Client: How does a nanobody grip a site made mostly of strands, where backbone groups need hydrogen-bond partners and greasy side chains lie among charged ones? My target is an ArsR family transcriptional regulator from Ignisphaera.

Target sequence: MTILQKYALSIPEHIRKKIDVLGRPCIWSIVAHLNSLDDKTINITSLITKLNSNYNHTIKCVELMKSLDMVQEVRVGRVRLIKLNVDNEFVKAIIDILGL

Starting nanobody: QVQLVESGGGSVQAGGSLRLSCVASGDTSSINGVGWFRQAPGKEREGVAALAKKFDIKYYADSVKGRFTVSLDNAKNTVYLQMNSLKPEDTALYYCAADTKKDRTTIYVDEFNYWGQGTQVTVSA

Co-folded model of the target and the binder:
């Protein structure tokens, strides 16, 4: 195997990170659900219920999405509001792929 | 440093309306979120409404939802609180507050770091 064949088969690290993000079903589900709402905003407790998921799984997914600028959070005591960033490149790609 | 100055308080009969204004000055570009708080005599200060600027996320306390509207005029660095259908229970000293923390991914309304001096709202039966 030549050096060129080896590099042609490898996936650069920045692309592998995108694959990891887009390979998480929770991210796709959250984007799809938030996009369906008029204001693109939901309380996190309502999101967990709508996704038929558990708190810890949903929170981990939301924290990753926050770190990628896909959503923003506002916290008031125990209330957590999450809003979708429709201008984010991952969000736009997911919406387009899903035909939404 | 950010300075916040409230205005628009006053006395009104129940069912009436008031519009509070909060003018921000200083390093206003650093503001990530703004909000309105109130404190009635003998009670703890409570958050009434808040706005996260980046994605225009708005929060309202259950007691004011549907009656109060928060908005921001970036050109004037002014935050508004439109208060409709006022009740005697809305009587309080109203404060404007702002968040300038570097982390913009989460706005913690209970941890705002700049505060105004307050404007009194009195609602008579």
């Amino acid at each position: 195997m030549t050096i060129l064949q080896k590099y042609a088969l490898s996936i650069p690290e920045h692309i592998r990170k995108k694959i990891d993000v887009l390979g998480r079903p929770c991210i796709w589900s959250i984007v799809a659900h938030l996009n369906s709402l008029d204001d693109k905003t939901i309380n996190i407790t309502s999101l967990i219920t709508k996704l038929n998921s558990n708190y810890n799984h949903t929170i981990k997914c939301v924290e990753l999405m926050k770190s990628l600028d896909m959503v923003q959070e506002v916290r008031v005591g125990r209330v957590r509001l999450i809003k979708l960033n429709v201008d984010n490149e991952f969000v736009k790609a997911i919406i387009d792929i899903l035909g939404l | 440093q950010v300075q916040l100055v409230e205005s628009g308080g006053g006395s009104v009969q129940a069912g009436g309306s008031l519009r509070l204004s909060c003018v921000a000055s200083g390093d206003t570009s650093s503001i990530n979120g703004v909000g309105w708080f109130r404190q009635a005599p003998g009670k703890e200060r409570e958050g009434v409404a808040a706005l996260a600027k980046k994605f225009d996320i708005k929060y309202y306390a259950d007691s004011v939802k549907g009656r109060f509207t928060v908005s921001l005029d970036n050109a004037k660095n002014t935050v508004y609180l439109q208060m409709n259908s006022l009740k005697p229970e809305d009587t309080a000293l109203y404060y404007c507050a702002a968040d300038t923390k570097k982390d913009r991914t989460t706005i913690y309304v209970d941890e705002f770091n700049y505060w105004g001096q307050g404007t009194q709202v009195t609602v008579s039966a």

Consultant: Initially, the binder's CDR3 pairs backbone to backbone with target E73 and R75, while its CDR2 covers target Q72, V74, L81 and their neighbours. Numbering is sequential along each chain, with no antibody scheme. All structures and binding effects here are computed rather than measured, and may be mistaken.

Client: Binder Y59, in CDR2, rests on target V76 and L81. Is binding lower or higher after the mutation Y59P?

Consultant: Much lower, by prediction, so the starting sequence remains the working design. No reliable bound arrangement emerges. Proline removes the aromatic ring and a backbone NH, which may cost both packing and local shape.

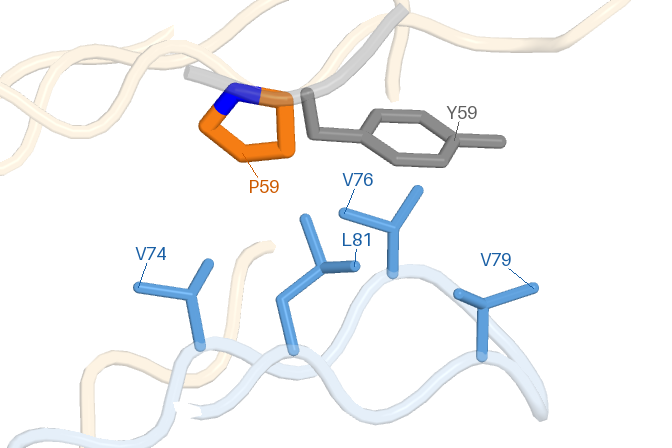
Y59P, with the old side chain gray, the new one orange, and target V74, V76, V79 and L81 blue. In every panel, a dashed line is a polar contact in that particular model; a bond that most other predictions lack is treated as absent in the text.

Client: Binder I57, also in CDR2, touches target Q72, V74, L81 and K83. Can I order I57L without losing binding?

Consultant: Yes, predicted binding improves, and I57L enters the working design. Leucine trades target Q72 for E73 and I82, and the backbone of binder F55 gains a hydrogen bond to target Q72. Branching farther from the backbone probably fits this surface better.

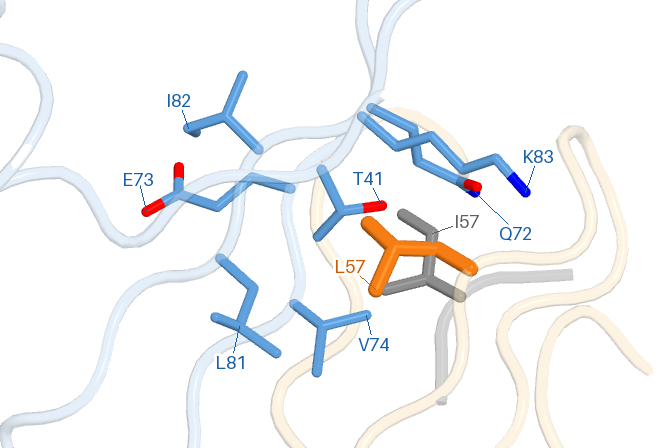
I57L among target Q72, E73, V74, L81, I82 and K83.

Client: Binder D103, in CDR3, has no lasting target contact. Would you expect D103S to destabilise the complex?

Consultant: No, predicted stability stays about the same, and D103 is kept. Serine finds no steady partner either, which probably explains the indifference.

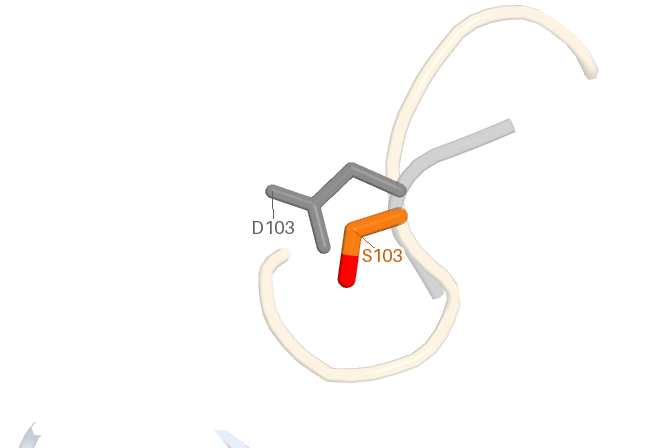
D103S, with no target residue near enough to draw.

Client: The side chain of binder D110, in CDR3, hydrogen-bonds to the backbone of target G77. Where does D110Y stand against the working design?

Consultant: Far behind in predicted binding, so it is dropped. This design cannot be placed on the target with confidence. A compact carboxylate suits a backbone NH, and bulky tyrosine probably cannot reproduce that bond.

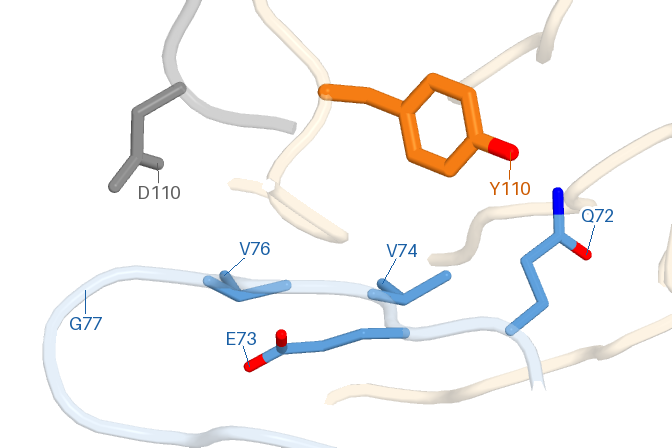
D110Y laid onto the earlier design's pose, near target V74, V76 and G77.

Client: Binder L57 lies against target E73, V74, L81, I82 and K83. Does L57Y make the binder stick better?

Consultant: No, predicted binding is far worse, and leucine stays. With no dependable complex to inspect, one guess is that tyrosine's hydroxyl reaches a spot with no room or partner for it.

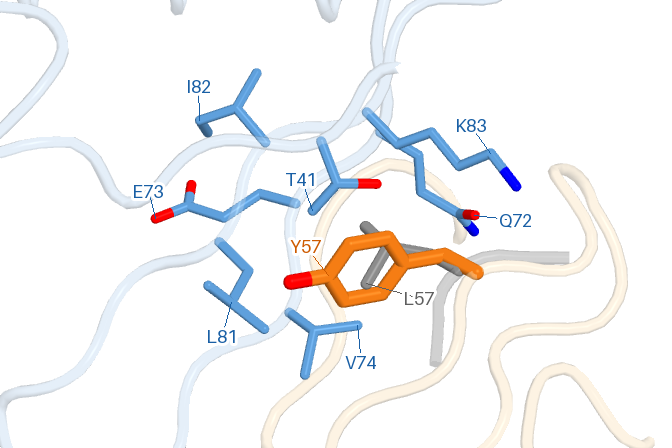
L57Y superimposed on the earlier design's pose, beside target V74, L81, I82 and K83.

Client: Binder T106, in CDR3, hydrogen-bonds to target K66 and leans on E73 and R75. Does T106S lower or raise binding?

Consultant: Neither, as modelled, so threonine is retained. Serine gives up the packing but hydrogen-bonds to both target K66 and E73. Threonine's methyl seems dispensable while the hydroxyl remains.

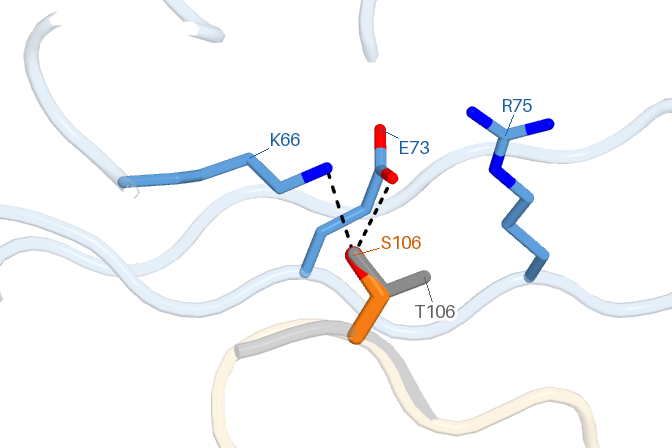
T106S with target K66, E73 and R75.

Client: Back to binder L57, over target V74, L81 and their neighbours: can I choose L57F without sacrificing binding?

Consultant: Yes, binding is expected to hold steady, though the working design keeps leucine. The ring adds contacts with target T41 and Q72, while binder F55 loses its backbone hydrogen bonds to target Q72 and K83. Those changes may cancel. Since a ring is tolerated, tyrosine's trouble probably lies in its hydroxyl.

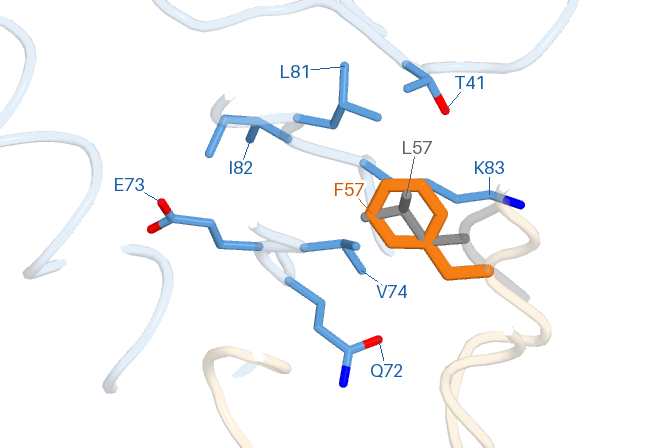
L57F among target T41, Q72, V74, L81 and K83.

Client: Binder V109, in CDR3, pairs its backbone with that of target R75 and touches V76. Would V109W destabilise the complex?

Consultant: Yes, severely in the prediction, so valine stays. No convincing binding mode remains. The large indole may crowd the target strand and prevent the backbones from meeting.

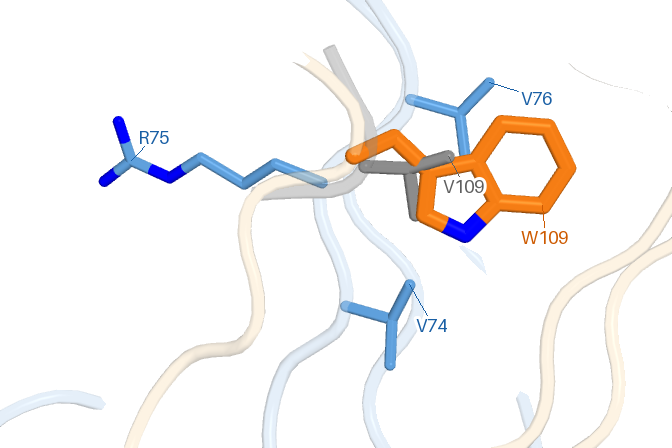
V109W beside target V74, R75 and V76.

Client: Given binder T106's hydrogen bond to target K66 and its contact with E73 and R75, where does T106M stand?

Consultant: Far behind the working design in computed binding, and it is set aside. Its placement is too uncertain to assign contacts. Methionine is longer and has no hydroxyl, probably a poor match for these charged neighbours.

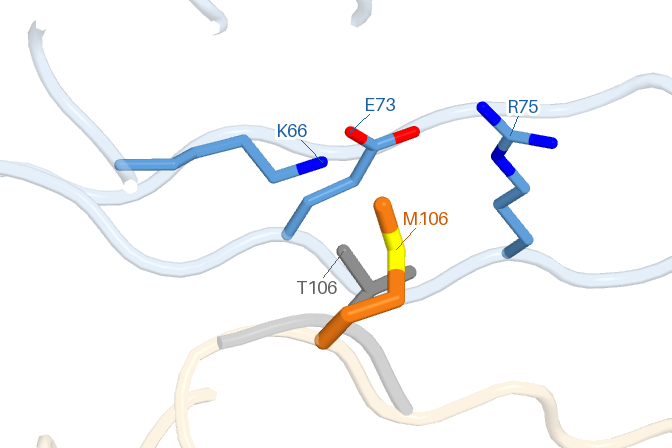
T106M near target K66, E73 and R75.

Client: Does T106K, replacing that same threonine beside target K66, E73 and R75, tighten the grip?

Consultant: No, predicted binding falls sharply, and threonine stays. There is no trustworthy bound structure. Lysine could in principle pair with target E73, but its length and repulsion from K66 and R75 may outweigh that.

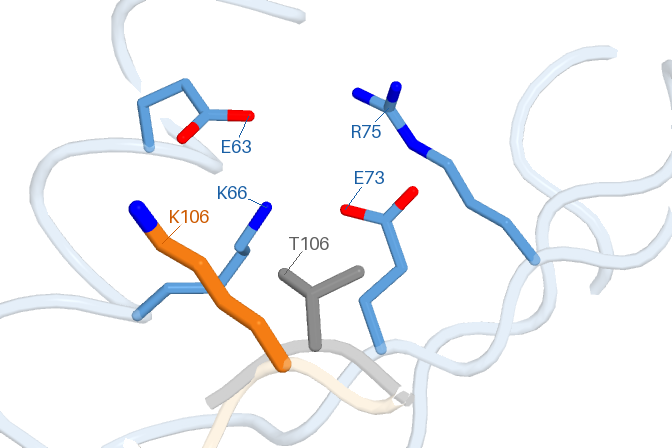
T106K with target E63, K66, E73 and R75.

Client: Binder F55, in CDR2, contacts target D69, V71, Q72 and N85, and its backbone hydrogen-bonds to Q72 and K83. Is binding lower or higher with F55Y?

Consultant: Essentially unchanged in the prediction, so the mutation is not adopted. Tyrosine adds hydrogen bonds to target N85 and to the side chain and backbone of D69. These may only repay the cost of taking polar groups out of water.

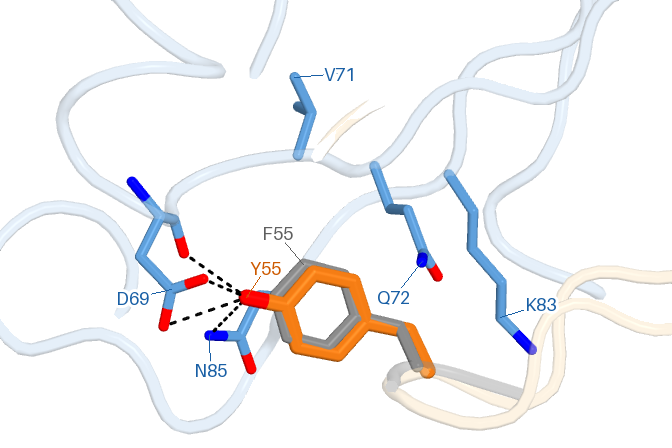
F55Y among target D69, V71, Q72, K83 and N85.

Client: Can I order F55N, replacing that ring against target D69, V71, Q72 and N85, without losing binding?

Consultant: Yes, binding is predicted to improve, and F55N joins the working design. Asparagine lies against target Q72 and K83, keeps the backbone bond to K83, and uses its side chain to hydrogen-bond to N85 and the K83 backbone. Binder A52 now touches target Q72, and binder L57 reaches target T41 and Q72, although binder D56 loses a backbone bond to target K83. A small amide that both donates and accepts hydrogen bonds seems well suited to this polar patch.

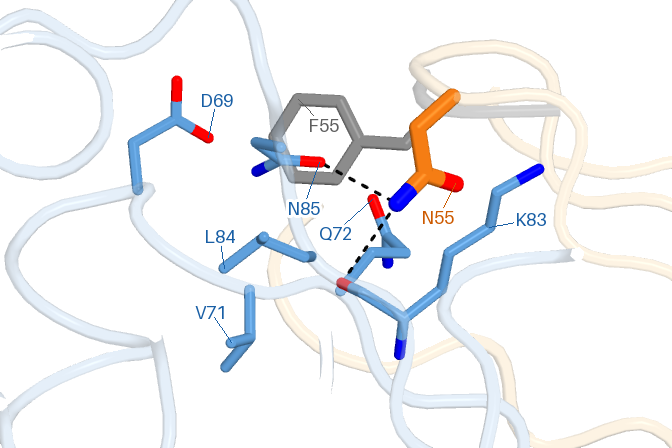
F55N among target D69, Q72, K83, L84 and N85.

Client: Binder I107, in CDR3, pairs with the backbone of target E73 and R75 and touches V74. Would you expect I107V to destabilise the complex?

Consultant: No, the complex is predicted to be more stable, and I107V is carried forward. Valine keeps the backbone pairing and loses the contact with target V74, so the contacts do not explain the gain. Perhaps a shorter side chain lets the strands settle more easily.

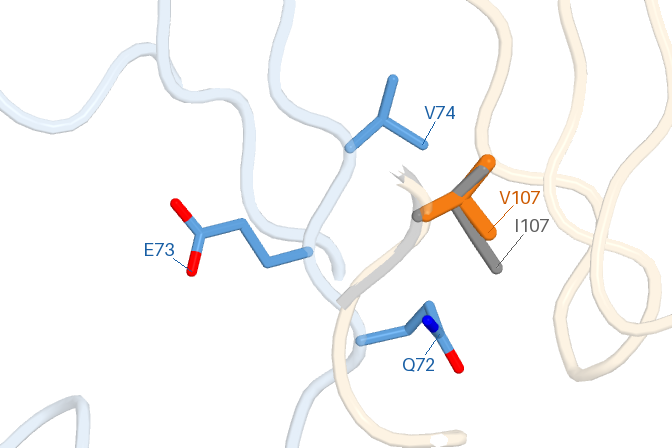
I107V beside target Q72, E73 and V74.

Client: Binder N55 touches target Q72 and hydrogen-bonds to N85 and the K83 backbone. Where does N55D stand relative to the working design?

Consultant: Far behind in predicted binding, so asparagine stays. Aspartate loses both side-chain hydrogen bonds. Binder L57 also loses contact with target Q72 and I82, and binder T105 its backbone bond to target Q72. The likely cause is that a carboxylate cannot donate a hydrogen bond to a backbone carbonyl.

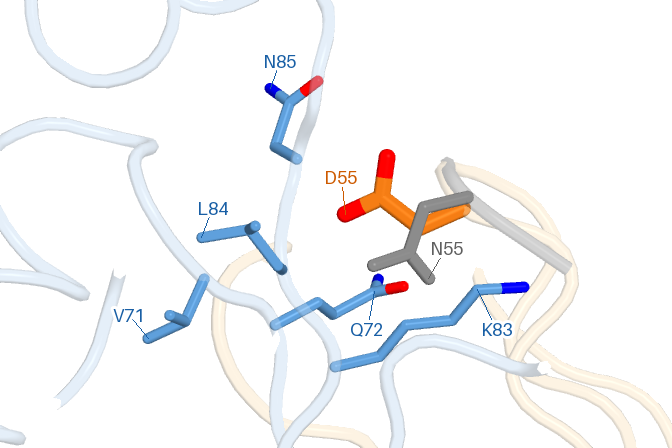
N55D with target V71, Q72, K83, L84 and N85.

Client: Does N55R, replacing the amide bonded to target K83 and N85, make the binder stick better?

Consultant: No, modelled binding is worse, and it is not kept. Arginine bonds to target N85 and forms a salt bridge with D87, but misses the K83 backbone. Binder A52, L57 and T105 all lose contacts with target Q72. The new charge pair apparently cannot replace the amide's close fit.

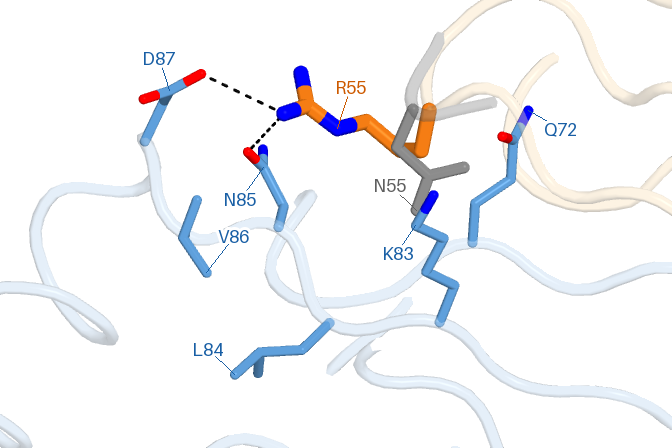
N55R near target Q72, K83, N85 and D87.

Client: Binder Y59 still covers target V76 and L81. Does binding go down or up with Y59H?

Consultant: Far down, as predicted, so tyrosine remains. Histidine touches the same pair, but binder A52, N55 and L57 no longer rest against target Q72. A smaller, more polar ring may cover this greasy patch poorly and unsettle CDR2.

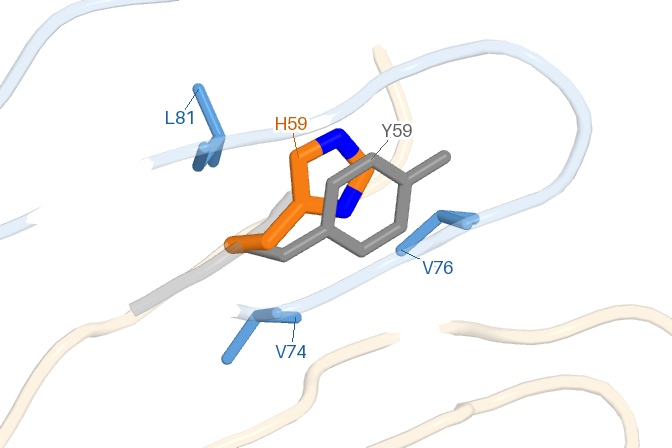
Y59H beside target V74, V76 and L81.

Client: Can I use Y59F at that same contact with target V76 and L81 without giving up binding?

Consultant: Yes, predicted binding holds, although the working design keeps tyrosine. Phenylalanine preserves both contacts, suggesting that the hydrophobic ring matters and the hydroxyl adds little.

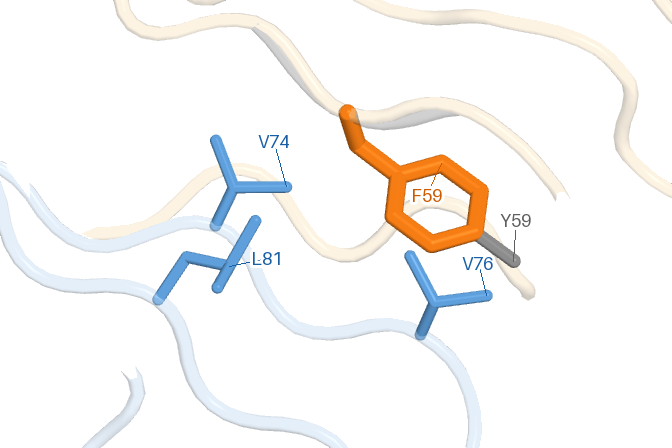
Y59F beside target V74, V76 and L81.

Client: Would T106G destabilise the complex, given that the binder's threonine bonds to target K66 and lies against E73 and R75?

Consultant: Yes, the predicted loss is large, and threonine is retained. Glycine only grazes target Q72 and E73. Binder T105 loses its backbone bonds to both, and binder L57 parts from target Q72. Losing the hydroxyl while gaining flexibility probably loosens the strand pairing.

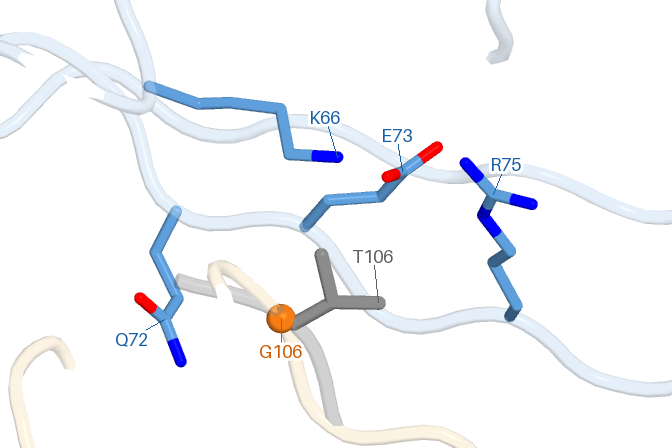
T106G with target K66, Q72, E73 and R75.

Client: Binder Y108, in CDR3, lies against target R75. Is Y108W ahead of, behind or level with the working design?

Consultant: Far behind in predicted binding, so tyrosine stays. Tryptophan still touches target R75, and binder L57 loses contact with target Q72. The larger ring may shift the binder, but these contacts do not account for so large a drop.

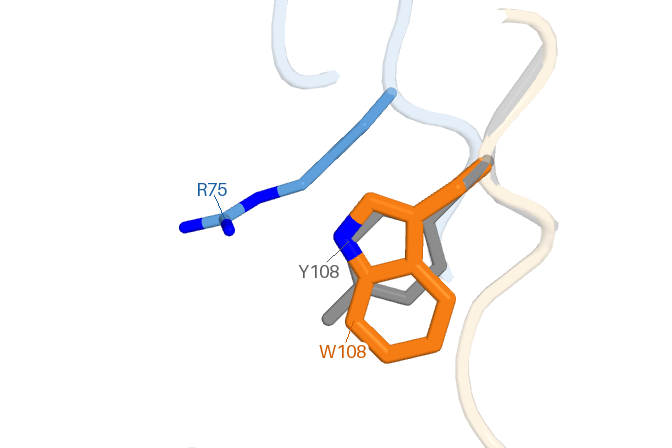
Y108W next to target R75.

Client: Which design comes out best overall?

Consultant: The one carrying F55N, I57L and I107V. Its predicted binding is far better than that of the starting nanobody, and its interface is modelled with confidence.

Final sequence: QVQLVESGGGSVQAGGSLRLSCVASGDTSSINGVGWFRQAPGKEREGVAALAKKNDLKYYADSVKGRFTVSLDNAKNTVYLQMNSLKPEDTALYYCAADTKKDRTTVYVDEFNYWGQGTQVTVSA

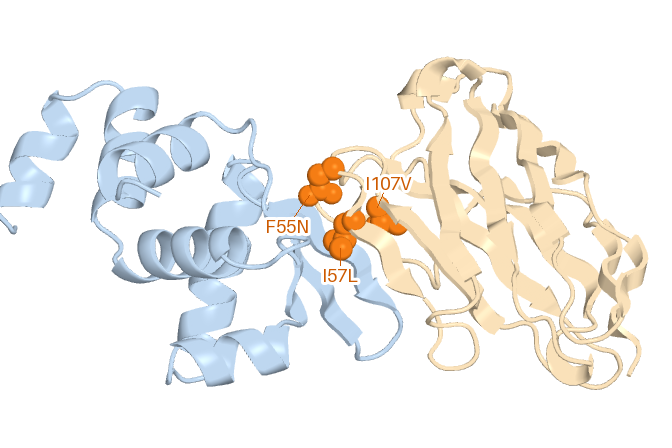
The whole final complex, target pale blue and binder pale orange, with the side chains changed by F55N, I57L and I107V as orange spheres.

Client: What does this target want from a binder?

Consultant: The predictions favor a CDR3 that runs along the target strand, with binder T105, V107 and V109 pairing with the backbone of target E73 and R75. In that binder loop they favor compact valines at 107 and 109, threonine or serine at 106 for target K66, tyrosine at 108 against target R75, and aspartate at 110 for the backbone of target G77.

In CDR2, they favor asparagine at 55 for target K83 and N85, leucine at 57 over target V74 and L81, with phenylalanine tolerated, and tyrosine or phenylalanine at 59 on target V76 and L81. Binder K54 keeps a salt bridge with target D69, though no mutation tests its value.

On the binder, they disfavor aspartate or arginine at 55, tyrosine at 57 or 110, proline or histidine at 59, glycine or long side chains at 106, and tryptophan at 108 or 109. Overall, the predictions favor close fit and well-matched hydrogen bonds to the target's backbone over added bulk or charge.